Side-chain swaps in a minibinder against a molybdopterin synthase sulfur carrier

The starting design is a helical minibinder of 94 residues that lays its second and third helices against strands and loops of the molybdopterin synthase sulfur carrier subunit from Planctomycetota. All structures and binding outcomes described here are computed predictions, not measurements.

Target sequence: MKVRVLFFASVADAAGTRSLDAELGNRATVADLRRKLEKDRPRLAGRLGKCAAAVNTVVVSPARALADGDEVAFLPPVSGGAE

Starting design: FKFKEFVDGSSKASEFLKAMMSYYDEAIKRIKAIKDPKEKMDFILEVLQESLKILELMEKVAKNASQKDIDELTDEYAKYNKEIFKALLEVDRQ

Structure prediction before any mutation:
Amino acid sequence: MKVRVLFFASVADAAGTRSLDAELGNRATVADLRRKLEKDRPRLAGRLGKCAAAVNTVVVSPARALADGDEVAFLPPVSGGAE
Amino acid sequence: FKFKEFVDGSSKASEFLKAMMSYYDEAIKRIKAIKDPKEKMDFILEVLQESLKILELMEKVAKNASQKDIDELTDEYAKYNKEIFKALLEVDRQ
Repeated sequence: MKVRVLFFASVADAAGTRSLDAELGNRATVADLRRKLEKDRPRLAGRLGKCAAAVNTVVVSPARALADGDEVAFLPPVSGGAE
Repeated sequence: FKFKEFVDGSSKASEFLKAMMSYYDEAIKRIKAIKDPKEKMDFILEVLQESLKILELMEKVAKNASQKDIDELTDEYAKYNKEIFKALLEVDRQ
């Protein structure tokens, strides 16, 4: 399946892009996407686990199963370093 | 700007819905009032992070709720998330 990935704020800076398309196996979850992205882009390693994830504009759990054509946003914490 | 917890062993879906709506209504009001784009972005991200906690609590409340109440919670959660995400996209363009 193919999903569109959006990055915001500091995570976009780390990714080097605001968006990309990702190819995933069938029945992949948000957590699976996070692992693939961190593997493929070392600057993201350790960063996406701190993000909330939204699928099609709604914040979901990492266990959420993805579908072809989904849009997944990674939303970094603002106070992640200060809290 | 934190969501108050209502899952202490007896929270009802209708009480949770009212608390969730109150939280998001206030969040949207603050988003609209913030003028500085960076400050607005930071607050939006804070609200979207807190939405993960709200979702987790909603799932606990839903275990003992009617399907009608679950549908209402889910619909309102998605509606608020969509409005806040729209604000995120708008401020991100600045």

On the binder's second helix, D42, L45 and Q49 meet the target's L75 to V78 stretch, while L48, S51, L52 and L55 lie along target V59 to S61. On the third, Y77 and N81 hydrogen bond to the backbone of target V59. Further along, F85, L88, L89 and D92 gather around target F8, and D92 forms a salt bridge with target R18.

Each candidate makes two swaps in the reference, the best binder so far, which initially is the starting design.

The first candidate, L52Y with L88N, is predicted to bind far worse. The tyrosine keeps the leucine's contact with target V59 and adds target A52 and P62, but N88 hardly reaches target F8, and binder L48 loses target V59. Crowding at 52 and lost hydrophobic cover at 88 are both plausible causes.

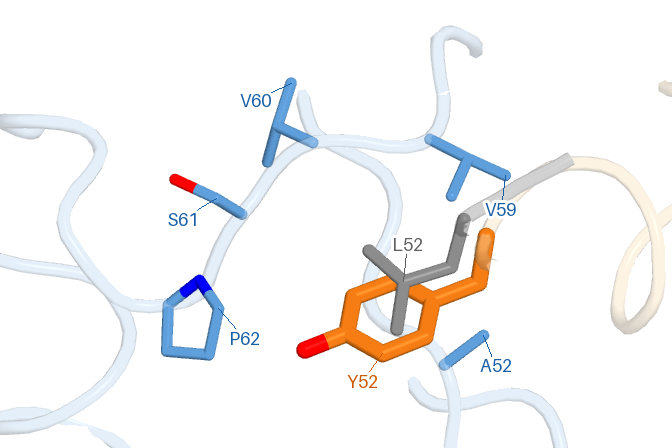
Binder swap L52Y, with the old side chain gray, the new one orange, and target residues including A52, V59 and P62 blue. Each close-up shows one of several predicted models, with close polar atoms joined by dashes; some don't hold up in repeat predictions, and the text doesn't count them.

Pairing L52I with L88D is strongly disfavored by the calculation. Residue 52 trades target V59 for target A52, which binder Q49 no longer contacts. D88 still lies against target F8, but a carboxylate is probably a poor substitute for leucine beside an aromatic ring.

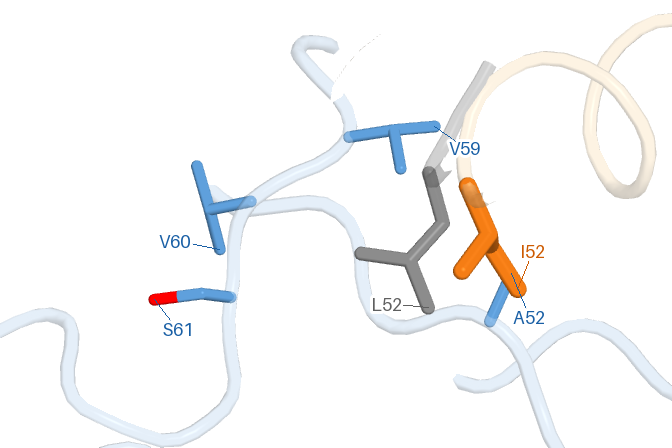
Binder swap L52I near target A52 and V59.

S11P with L48F is predicted to improve binding and becomes the reference. F48 touches target V59 and L75, as leucine did, and loop residue 11 has no lasting target contact in either form. Binder Q49 and F85 actually lose target A52 and A54, respectively, so contacts alone do not explain the gain. The ring may fill its space better, or proline may stiffen the loop.

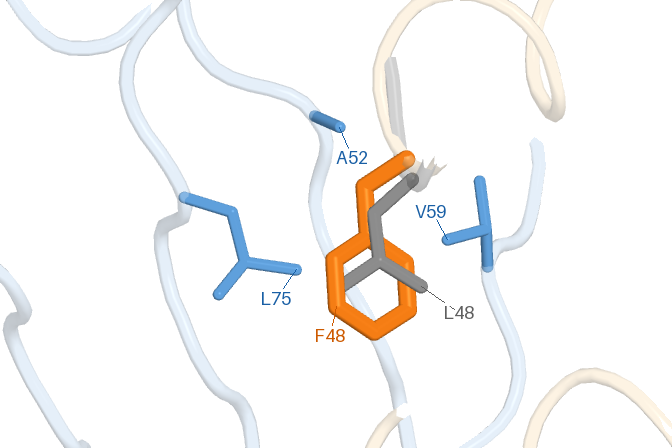
Binder swap L48F beside target A52, V59 and L75.

With E46W and K82R, predicted affinity increases, and both swaps join the reference. Where glutamate only grazed target V78, tryptophan rests on target G81 and A82, and binder F43 now reaches target A82 too. Such small residues leave backbone exposed, which may suit a broad, flat ring. Binder residue 82 only brushes target T57, before and after.

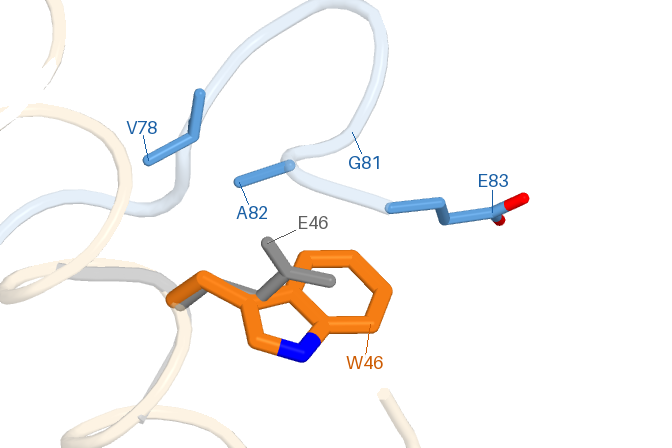
Binder swap E46W with target V78, G81, A82 and E83.

L45V with L52V is predicted to impair binding. V45 retains target L75, P76 and V78, whereas V52 shifts from target V59 to A52, and binder D42 loses target V78. A few contacts appear elsewhere, but valine is shorter than leucine and less suited to helices, which may outweigh them.

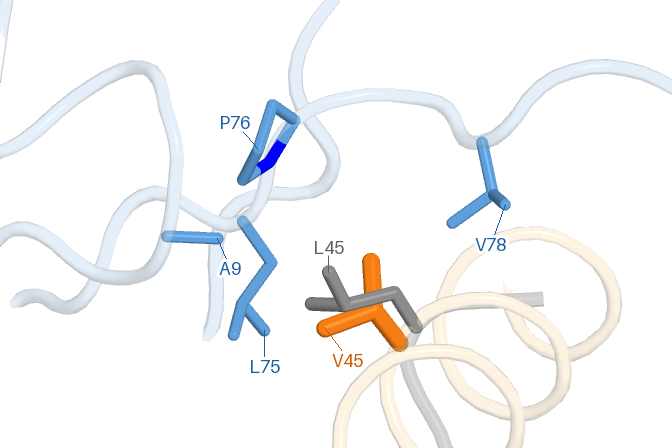
Binder swap L45V near target L75, P76 and V78.

The calculation disfavors F43Y with D92Q. Residue 43 loses its hold on target A82. Q92 still touches target F8 and R18, but a neutral amide cannot keep the aspartate's salt bridge. Either loss could contribute.

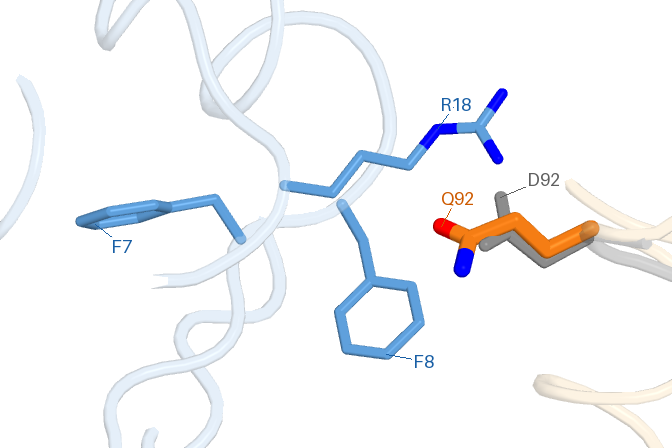
Binder swap D92Q with target F7, F8 and R18.

Predicted affinity decreases sharply with N81T and F85Q. Threonine touches target V59 but lacks the asparagine's hydrogen bond to its backbone. Glutamine keeps target T57 while giving up target F8 and A73, which the phenyl ring covered. The pair thus removes a polar link and hydrophobic packing at once, and their costs cannot be separated.

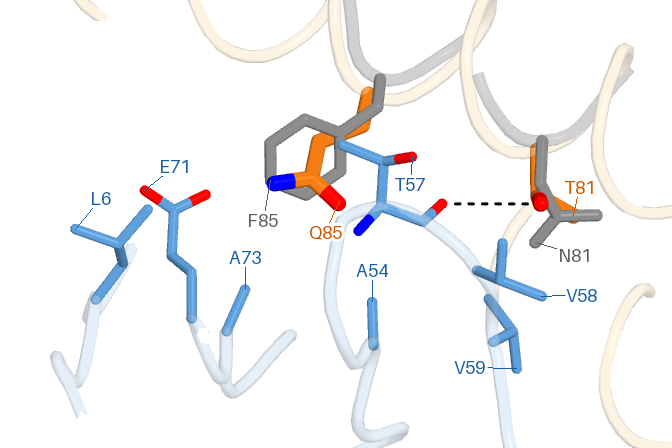
Binder swaps F85Q and N81T near target T57, V58, V59 and A73.

K2R with R82D is predicted to be neutral, so the reference stands. Binder residue 2 loses a faint contact with target E83, and D82 hydrogen bonds to target T57, which arginine only skimmed. Binder F43 and L45 lose target A82 and V78, respectively. The tolerated charge reversal suggests that position 82 need not be positive.

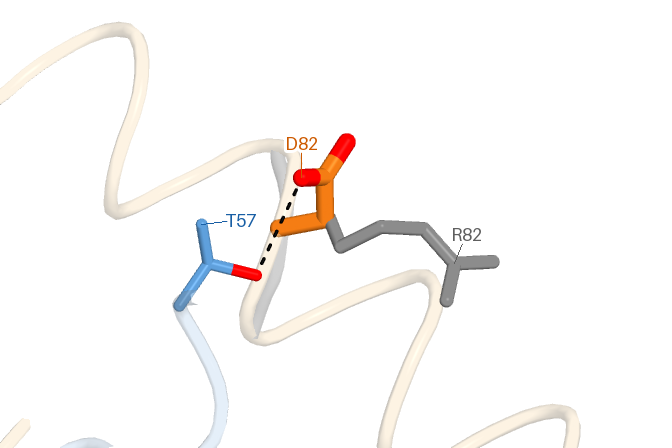
Binder swap R82D beside target T57.

Combining W46E with K60E is predicted to be deleterious. The restored glutamate gives up target G81 and A82, and binder F43 also parts from target A82. Binder residue 60 makes no stable target contact either way. This points to tryptophan as the useful half of the earlier E46W and K82R pair, although K60E may have its own cost.

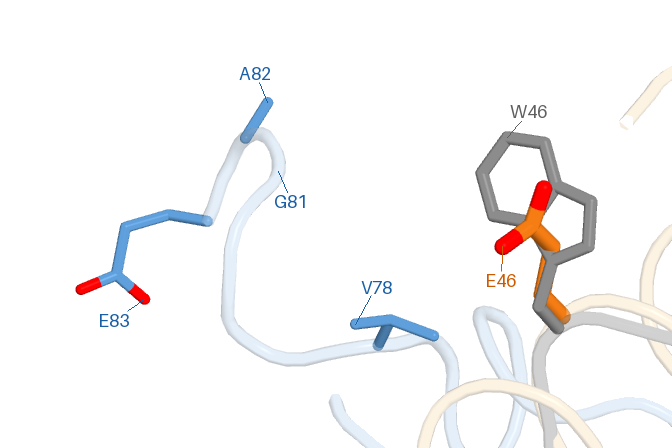
Binder swap W46E with target V78, G81 and A82.

The candidate carrying Q49W and A78I is predicted to bind worse. W49 keeps target P77 and reaches target K50, but forfeits the hydrogen bond to the backbone of target L75. I78 settles against target V58, which alanine scarcely met, while binder Y77 loses packing against target V59. Extra bulk at either site may disturb the fit.

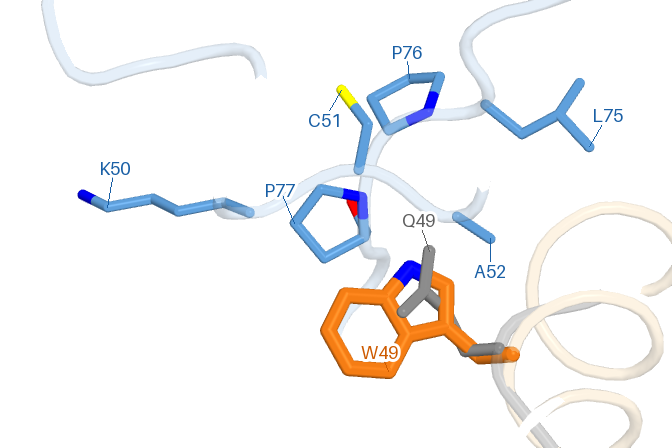
Binder swap Q49W near target K50, L75 and P77.

D42E with D92L is disfavored by the calculation. Residue 42 keeps its charge and its contact with target V78. L92 stays on target F8 but cannot pair with target R18. Both candidates that remove this salt bridge fall behind, suggesting that the charge at 92 matters.

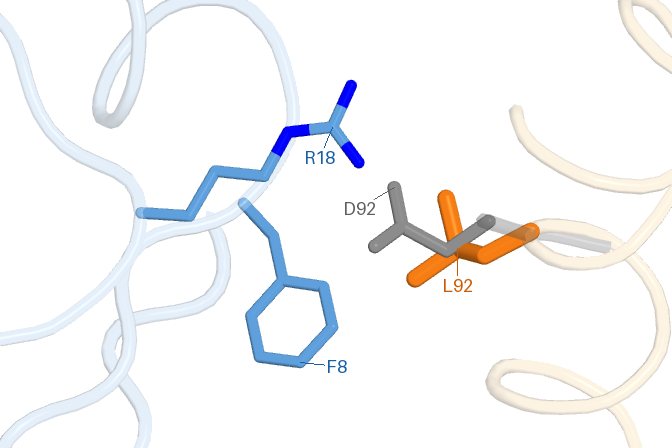
Binder swap D92L with target F8 and R18.

Predicted affinity is about unchanged with L55E and Y77F, and neither is kept. E55 holds target V60 but loses target S61. F77 still covers target V58 and V59 without the hydroxyl that bonded to the backbone, so the ring may be the more useful part of this tyrosine.

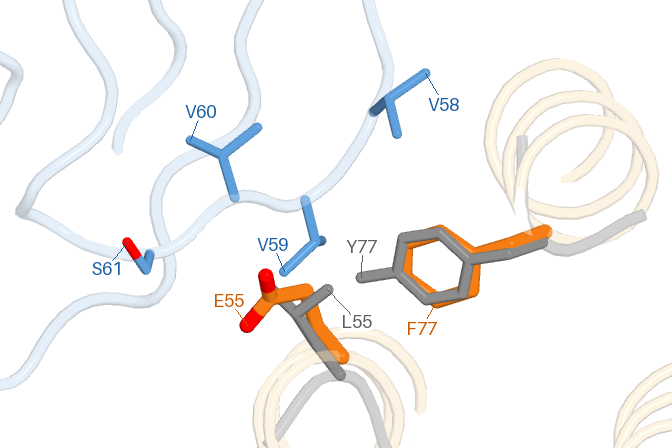
Binder swaps L55E and Y77F along target V58 to S61.

F1Y with N81D is predicted to impair binding. Residue 1 stays in marginal contact with target A82 and E83. D81 preserves the hydrogen bond to target V59, yet placing a charge against target V58 and V59 may be costly because it must shed water. Binder F43 and L45 also lose contacts, but those same losses were tolerated with K2R and R82D.

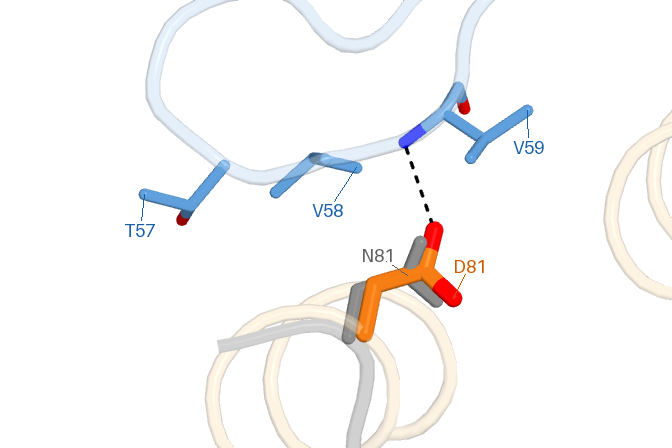
Binder swap N81D near target T57, V58 and V59.

F43W with Q49M is predicted to be neutral and is not adopted. W43 lets go of target A82. Methionine loses the hydrogen bond to target L75, keeps target P77 and adds target A52, so packing by a flexible chain may compensate for the bond.

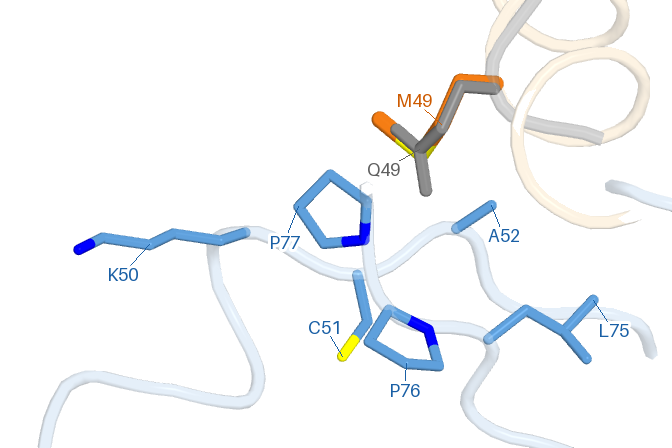
Binder swap Q49M with target A52, L75 and P77.

D42E with Q49N is predicted to bind about as well as the reference, which stays in place. E42 still meets target V78. N49 bonds to the backbone of target A52 and P76 as well as L75, showing that extra hydrogen bonds need not raise predicted affinity. The tolerance of D42E here also makes D92L the likelier liability in their earlier pairing.

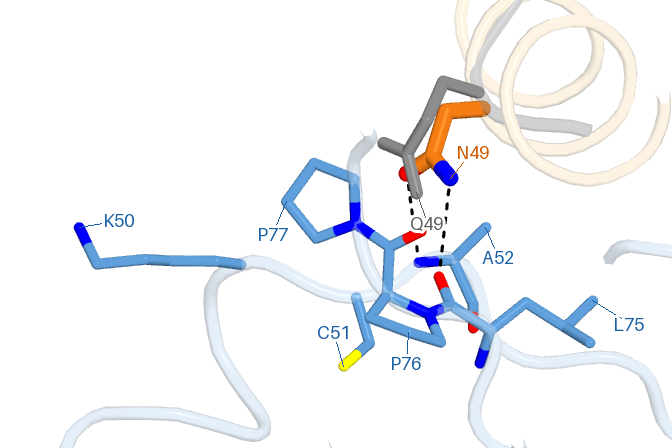
Binder swap Q49N near target A52, L75 and P76.

Q49L with L88Y is strongly disfavored by the calculation. The binder cannot be placed reliably on the target, so there are no new contacts to interpret. Leucine cannot make the glutamine's hydrogen bond to target L75, and tyrosine might crowd target F8, but both explanations are conjecture.

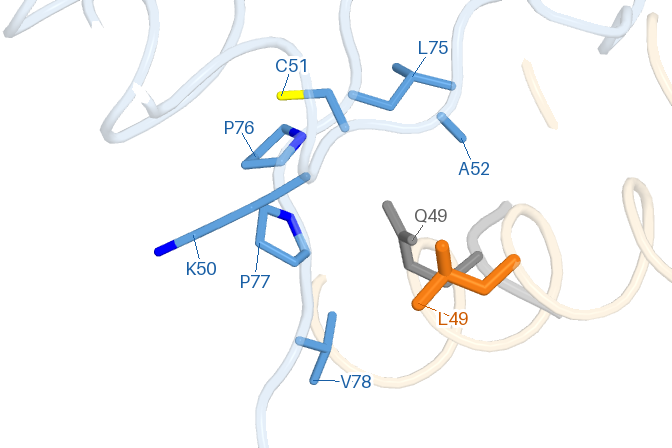
Binder swap Q49L with target A52, L75, P76 and P77.

The best design overall carries S11P, E46W, L48F and K82R. It is predicted to bind far better than the starting design, with a confidently modelled interface.

Final design: FKFKEFVDGSPKASEFLKAMMSYYDEAIKRIKAIKDPKEKMDFILWVFQESLKILELMEKVAKNASQKDIDELTDEYAKYNREIFKALLEVDRQ

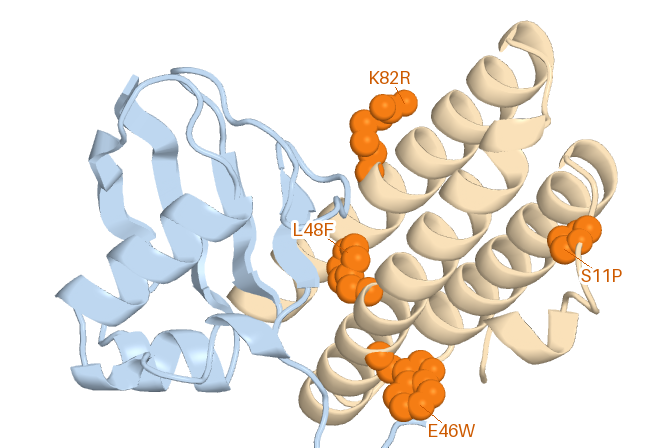
The whole final complex, with the target pale blue, the binder pale orange, and side chains that differ from the start as orange spheres.

The predictions favor a binder that covers this target's hydrophobic surface with substantial nonpolar side chains: L45, F48 and L52 across target V78, L75 and V59, and F85, L88 and L89 around target F8. They also favor a broad ring at 46 against target G81 and A82, a neutral amide at 81 bonding to the backbone of target V59, and an acid at 92 facing target R18. Since all swaps come in pairs, these individual preferences are inferences.

Binder position 49 appears to accept glutamine, asparagine or methionine, position 77 tyrosine or phenylalanine, and position 82 either charge. The predictions argue against polar replacements at 85 and 88, beta-branched residues at 45 and 52, tyrosine at 52 or 88, tryptophan or leucine at 49, threonine or aspartate at 81, and removing the charge at 92.